# Designing a minibinder for peptidyl-tRNA hydrolase

The target is a peptidyl-tRNA hydrolase from Bdelloidea, or possibly one domain of it.

Target sequence: MSTNDSKSASSLIDTSPIVQYILLRGDLKKSKSYNDGALIAQACHACSAILFKTLDDVYTVNYLNDTANMHKIILNVPTEDELIQAHKTLTEGDIQHYLWLEKPENIKTCIAVKPYVKSDVENYFKQYKLYR

Starting binder, 89 residues: GEFDPDDPELKREIKFLVRALEKELKKKGLTPKQRNAIQAMINMLKNPPNPNYKHVLKRGMKKAFGFDADDDSEEDWEELLEFLRRRAQ

Here is the predicted structure of the unmutated complex.
Amino acid sequence: MSTNDSKSASSLIDTSPIVQYILLRGDLKKSKSYNDGALIAQACHACSAILFKTLDDVYTVNYLNDTANMHKIILNVPTEDELIQAHKTLTEGDIQHYLWLEKPENIKTCIAVKPYVKSDVENYFKQYKLYR
Amino acid sequence: GEFDPDDPELKREIKFLVRALEKELKKKGLTPKQRNAIQAMINMLKNPPNPNYKHVLKRGMKKAFGFDADDDSEEDWEELLEFLRRRAQ
């Protein structure tokens, strides 16, 4: 509904929204093995995994209960090495996430972060550009 | 089933929990993360009851207050209720 979109700014005054960050490798587009559907599947795999593993978390519960506002922020991580570094940094910061290993290629393709209040975790993601 | 979302005792308990957590939000010294966790617990409790809400709340209380509950035992639930009751005094 367009009216809901126009009023979202006022809802952000007191609290930041619950969002799910997704880090998707940007270099997979260049591979002949990964068309749009395969890329979308990577994000879906990672998201399914982290949501299932965190069903006992209040942020995951609130996120899933509010289907009208299940916002995701999909960011570009240019290479597998940078994705692995992101995994290390998130782990060190105790930010719950799932690093997806795609078989049979055995490559890491995507990180899906557990739902969090955006302001609690956004500093971990400021260096990344939106996935295009 | 075993879980009745319309149980008057359940509704009374949820009202207590919400009121106790709202009092916690008014206290000074909360970090932004603690405030967000407490608000998230309140929001969960105000939605239609989640059958797993006690377990979710125990984990939220650990994150927000360091409350130590690591299973689904009724003793741990009663301890959670008493923890909040004492802090509301």

The target site combines a helical patch (Val58, Tyr59, Val61 and Asn62) with Val117 and the acidic Asp56, Asp57 and Asp120. The binder meets it with helices 2 and 3. All structures and outcomes here come from computation rather than experiment. Each design is made from and compared with the reference, the best binder so far.

## Design 1

Problem: Explain briefly how Asn36Met + Met41Arg + Lys63Asn changes predicted binding.

Solution: It erodes binding severely in the model, and no reliable pose emerges. Binder Asn36 loses the amide that hydrogen-bonds to target Asp120, and Lys63 loses the charge that pairs with target Asp57. Either loss could matter.

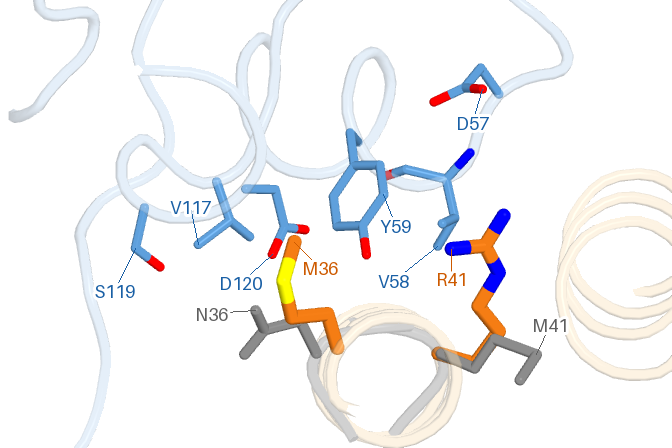
Asn36Met + Met41Arg near target Val58, Val117 and Asp120, with old side chains gray, new ones orange and target residues blue. Dashes in these pictures mark polar contacts in a single prediction; only those that persist from model to model count as bonds in the text.

## Design 2

Problem: Rate Asn36Tyr + Asn43Tyr for its expected effect on binding.

Solution: Very harmful, the prediction says. The binder cannot be placed with confidence. Two bulky rings may fit poorly where its asparagines bond to target Asp120 and graze target Asn62.

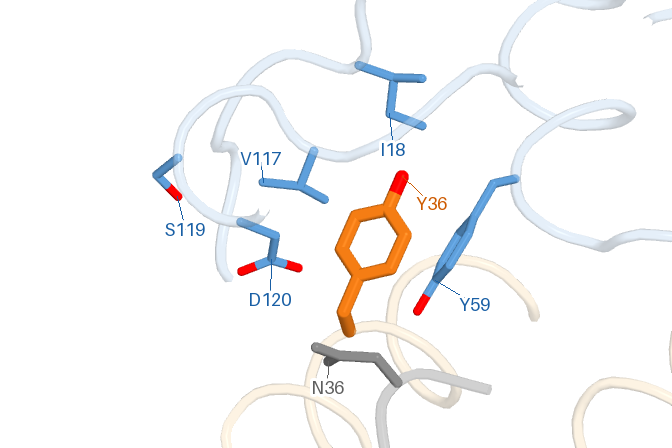
Asn36Tyr beside target Val117 and Asp120.

## Design 3

Problem: Would Asn36Arg + Arg59Lys be predicted to bind more weakly than the reference, or more strongly?

Solution: More strongly, as modelled, and it becomes the reference. Binder Arg36 replaces a hydrogen bond with salt bridges to target Asp14 and Asp120, while Lys59 preserves the bridge to target Asp56. Binder Asn43 also gains a hydrogen bond to target Asn62. The added charge pairing plausibly helps, though neither mutation is tested alone.

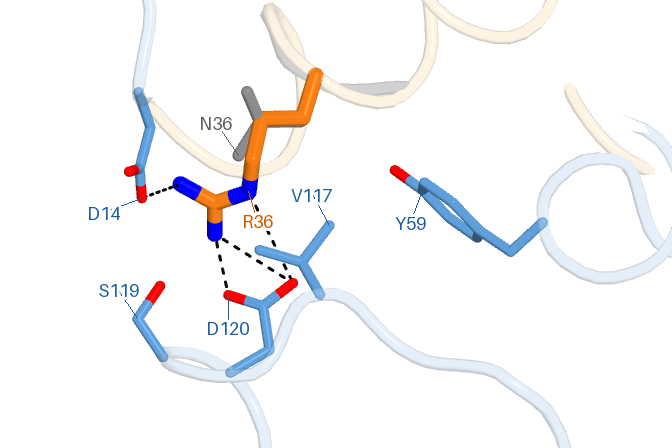
Asn36Arg with target Asp14, Val117 and Asp120.

## Design 4

Problem: Does Arg35Phe + Met41Ser weaken or strengthen modelled binding?

Solution: It weakens modelled binding and leaves the pose uncertain. Binder Arg35 has no stable target contact, but Met41 rests against target Val58, so a small, polar serine may give up useful packing.

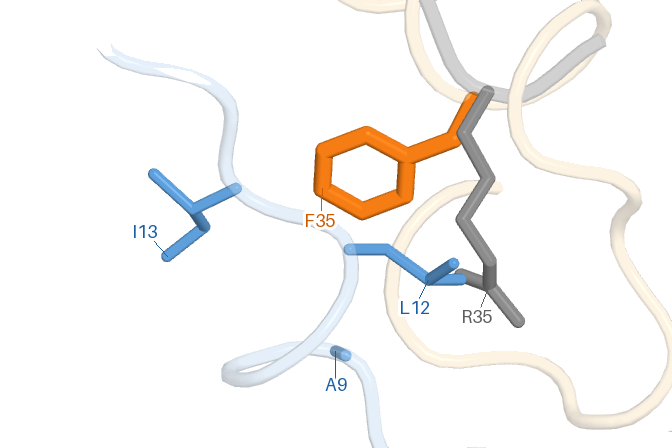
Arg35Phe near target Ala9, Leu12 and Ile13.

## Design 5

Problem: How should Arg35Lys + Asn50Ile rank against the reference in predicted binding?

Solution: Below it. Binder Ile50 packs against target Val61, which the asparagine only brushes. However, binder Met44 shifts from target Val61 to Val58, and binder Asn43 loses its hydrogen bond. The new nonpolar contact may come at the expense of existing ones.

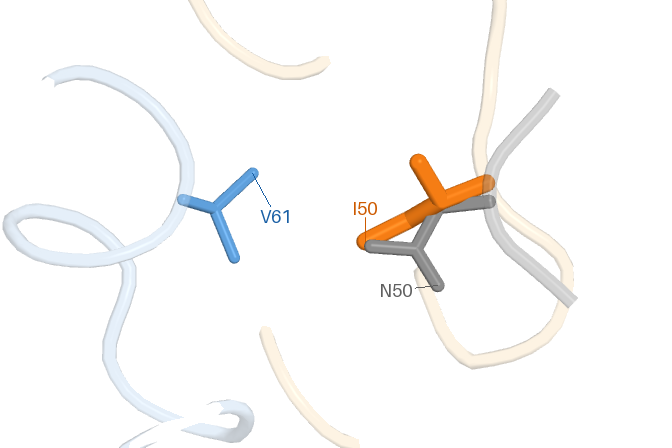
Asn50Ile beside target Val61.

## Design 6

Problem: Describe what Lys28His + Ala40Tyr does to computed binding.

Solution: Computed binding drops sharply, with no dependable pose. Binder Lys28 has no lasting target contact, whereas Ala40 nestles against target Val58 and Tyr59 and makes a backbone hydrogen bond with target Asn62. A tyrosine probably crowds this close approach.

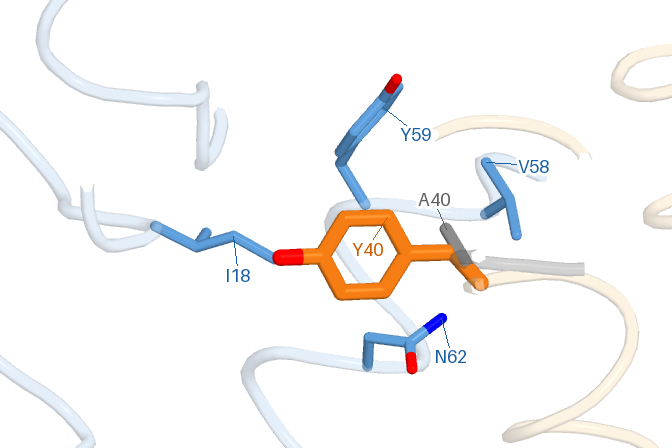
Ala40Tyr among target Ile18, Val58, Tyr59 and Asn62.

## Design 7

Problem: Rate Lys33Arg + Ala40Ser as a modification to binding.

Solution: Most likely very harmful, by prediction, and the pose is unresolved. Both changes look mild, but serine brings a hydroxyl to the nonpolar contact with target Val58 and Tyr59, and arginine enlarges the group lying against target Asp120. Either could be responsible.

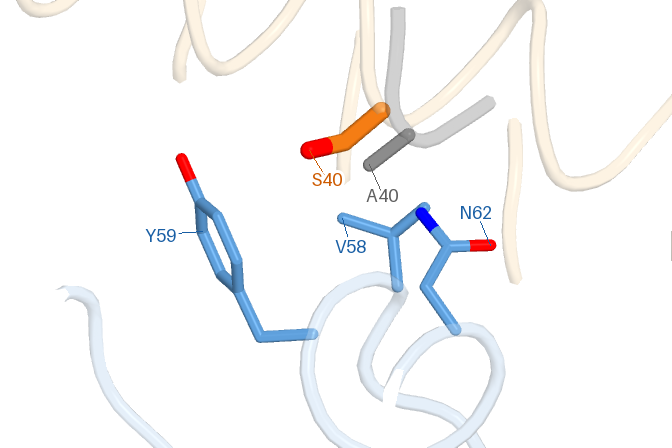
Ala40Ser with target Val58, Tyr59 and Asn62.

## Design 8

Problem: Would Arg35Lys + Lys59Tyr + Trp77Leu make a weaker or stronger binder than the reference?

Solution: A weaker one is predicted. The binder's new tyrosine still touches target Asp56 but cannot form a salt bridge, and binder Asn43 loses its hydrogen bond. New packing by binder Lys35 on target Ile13 and binder Met44 on target Val58 apparently fails to compensate. Binder position 77 has no steady target contact either way.

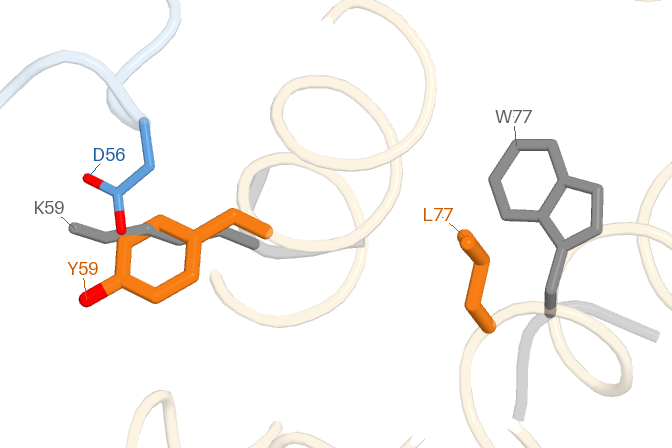
Lys59Tyr + Trp77Leu, shown with target Asp56.

## Design 9

Problem: Is Lys33Asn + Arg36Ala expected to weaken or strengthen binding?

Solution: It is expected to weaken it greatly, and no convincing pose appears. The binder gives up both positive charges facing target Asp120, along with the bridge to target Asp14, probably leaving this acidic patch poorly matched.

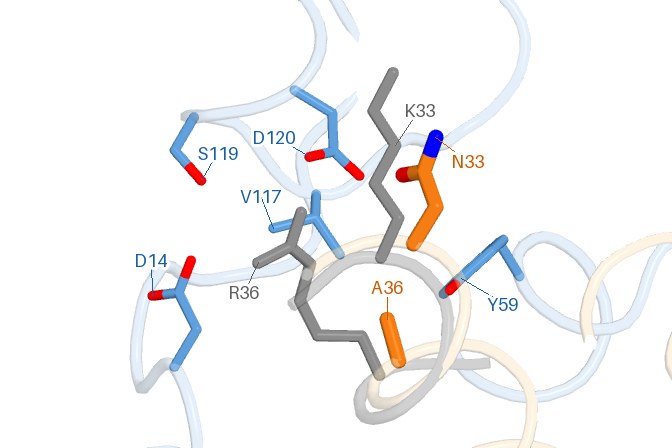
Lys33Asn + Arg36Ala near target Asp14, Val117 and Asp120.

## Design 10

Problem: Where does Lys28Ala + Lys59Thr rank in computed binding?

Solution: Below the reference. Short, neutral binder Thr59 hardly reaches target Asp56, and binder Asn43 loses its hydrogen bond. Since binder position 28 has no steady target partner, the missing salt bridge to Asp56 is a likely cause.

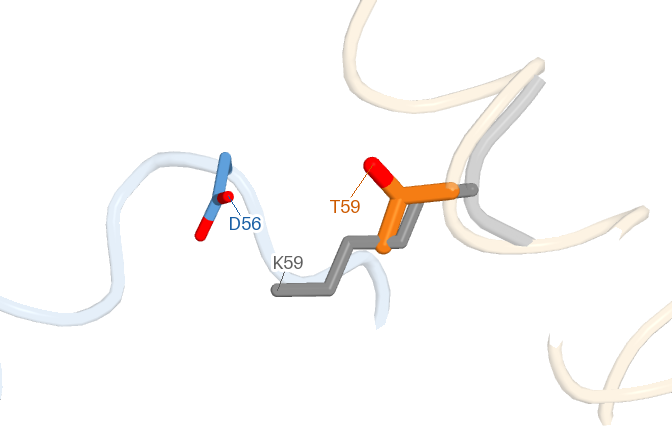
Lys59Thr beside target Asp56.

## Design 11

Problem: Explain briefly how Arg35Lys + Arg36Glu affects predicted binding.

Solution: Predicted binding erodes badly, leaving no trustworthy pose. Glutamate puts a negative charge where binder Arg36 pairs with target Asp14 and Asp120, so repulsion is a reasonable inference.

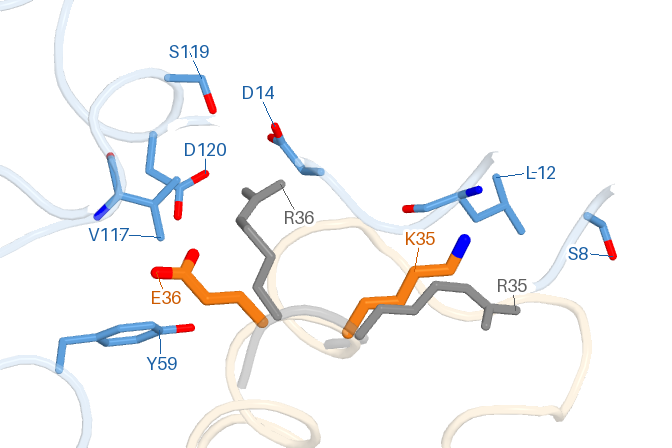
Arg35Lys + Arg36Glu near target Leu12, Asp14 and Asp120.

## Design 12

Problem: Rate Arg36Asn + Asn47Ser + Lys63Gln for its modelled effect on binding.

Solution: Beneficial in the model, so all three carry forward. Binder Asn36 trades two salt bridges for its original hydrogen bond to target Asp120, and Ser47 loosens the contact with target Asn65. Binder Gln63 grazes target Val58 and Tyr59, replacing a lysine with no stable partner in design 3. These contacts do not explain the gain.

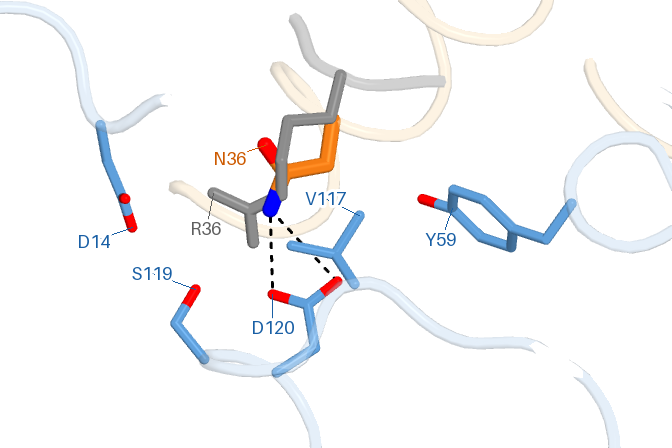
Arg36Asn with target Asp14, Val117 and Asp120.

## Design 13

Problem: Would Ala40Met + Asn52Tyr + His55Arg bind more weakly or more strongly in the model?

Solution: Far weaker binding is predicted. Binder Met40 adds packing with target Ile18 and Asn62, and Arg55 swaps a hydrogen bond for a salt bridge with target Asp56. Binder position 52 loses a faint contact, and Asn43 its hydrogen bond. The contacts hardly account for so large a drop, though methionine may strain the fit.

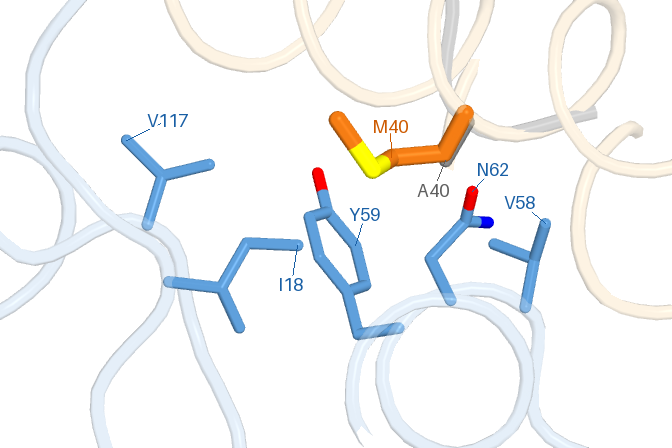
Ala40Met among target Ile18, Val58, Tyr59 and Asn62.

## Design 14

Problem: Does Asn36Arg + Ala40Lys + Gln63Ile weaken or strengthen computed binding?

Solution: It greatly weakens computed binding, and the binder's placement is uncertain. Binder Arg36 is tolerated in design 3, so suspicion falls on the long, charged Lys40 facing target Val58 and Tyr59, although the isoleucine may contribute.

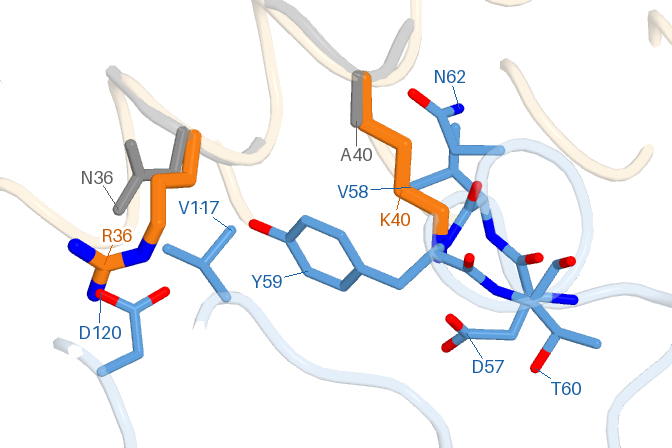
Asn36Arg + Ala40Lys near target Val58, Tyr59 and Asp120.

## Design 15

Problem: How should Lys33Asn + Ala40Met + Ala64Val rank in expected binding?

Solution: Far below the reference, with no reliable pose. Binder Ala64 has no steady target contact, so crowding at binder position 40 or losing the lysine beside target Asp120 seems the likelier explanation.

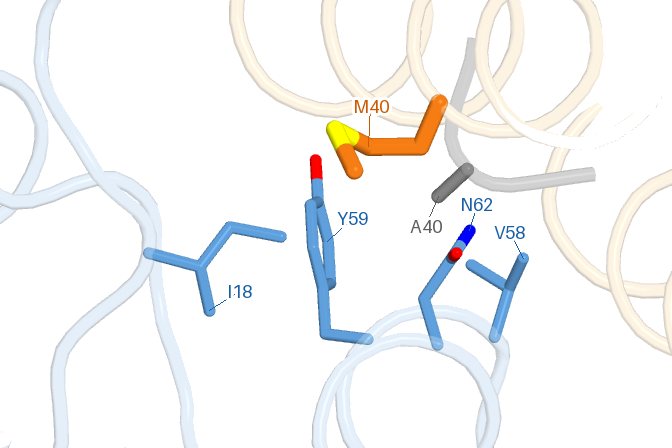
Ala40Met beside target Val58, Tyr59 and Asn62.

## Design 16

Problem: Say how Asn36Lys + Glu75Asp changes modelled binding.

Solution: Modelled binding falls steeply, and no clear pose results. Binder Glu75 makes no lasting target contact, which points to the replacement of Asn36. Despite its complementary charge, lysine may not reproduce that residue's fit against target Val117 and Asp120.

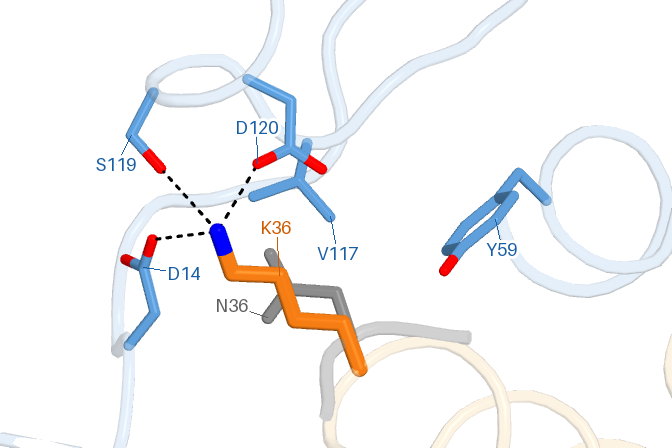
Asn36Lys near target Asp14, Val117 and Asp120.

## Design 17

Problem: Rate Ala37Leu + Met44Phe as a modification to predicted binding.

Solution: Beneficial, by prediction, and it becomes the reference. Binder Leu37 keeps the backbone hydrogen bond with target Tyr59 and adds packing there. Binder Phe44 covers target Val58 and Val61, where methionine reaches only Val61. The wider nonpolar contact probably outweighs losing the hydrogen bond from binder Asn43 and the contact of binder Val56 with target Val61. The two mutations cannot be credited separately.

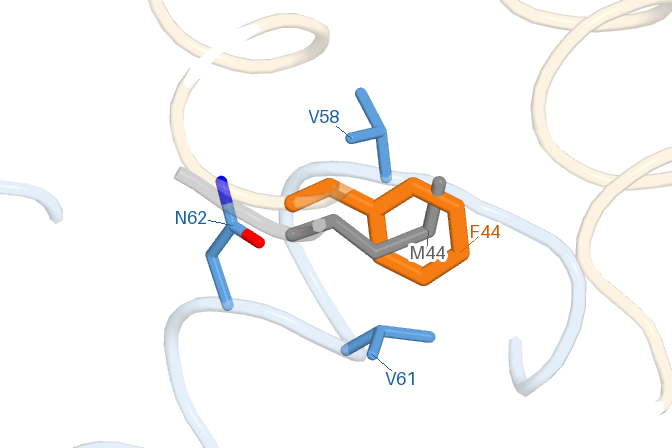
Met44Phe with target Val58, Val61 and Asn62.

## Design 18

Problem: Would Ala40Phe + His55Met + Gln63Asn be a weaker or stronger binder than the reference?

Solution: Much weaker, as computed, with no dependable pose. Phenylalanine probably overfills the space at binder position 40. The other mutations replace side chains that hydrogen-bond to target Asp56 and Asp57 in the reference.

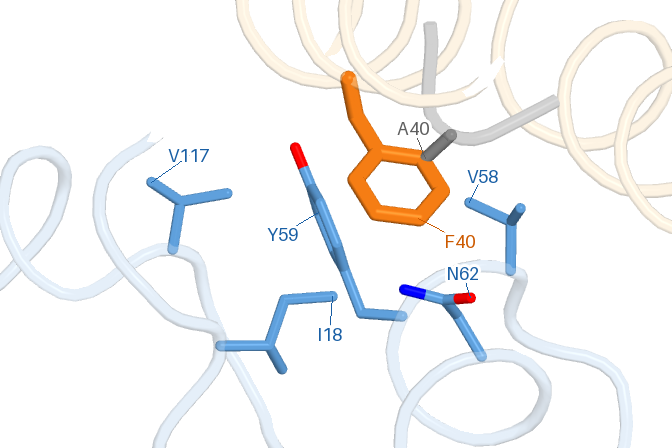
Ala40Phe among target Ile18, Val58, Tyr59 and Asn62.

## What the target wants

Design 17 is the best overall, with predicted binding far better than the start. It carries Ala37Leu + Met44Phe + Asn47Ser + Arg59Lys + Lys63Gln, and its interface is modelled with confidence.

Final sequence: GEFDPDDPELKREIKFLVRALEKELKKKGLTPKQRNLIQAMINFLKSPPNPNYKHVLKKGMKQAFGFDADDDSEEDWEELLEFLRRRAQ

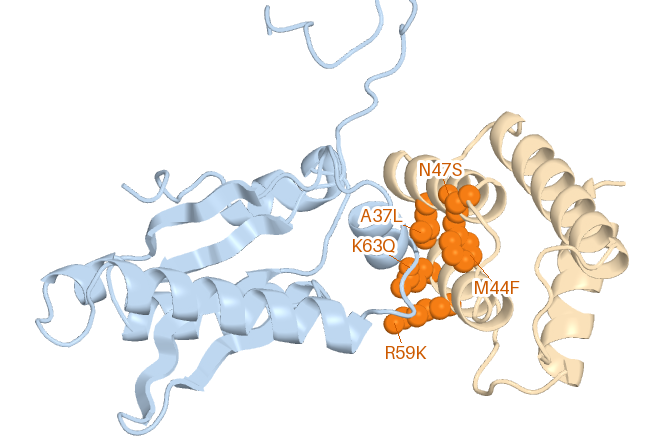
The final complex, with the target pale blue, the binder pale orange and side chains that differ from the start as orange spheres.

On binder helix 2, the predictions favor a small Ala40 flanked by larger nonpolar residues, Leu37 and Phe44, which together cover target Val58, Tyr59 and Val61. Around this core they favor polar partners for the acids: binder Lys33 and Asn36 at target Asp120, binder His55 and a positive residue 59 at target Asp56, and binder Gln63 at target Asp57. Binder Val56 adds packing, and arginine is also workable at position 36.

Because mutations always come in groups, advice on single binder positions is inferred. The predictions argue against replacing Ala40, even with serine, against changing Lys33, and against removing the charge at 59. At position 36, they disfavor methionine, tyrosine, alanine, glutamate and even lysine, suggesting that shape and hydrogen bonding matter there as well as charge.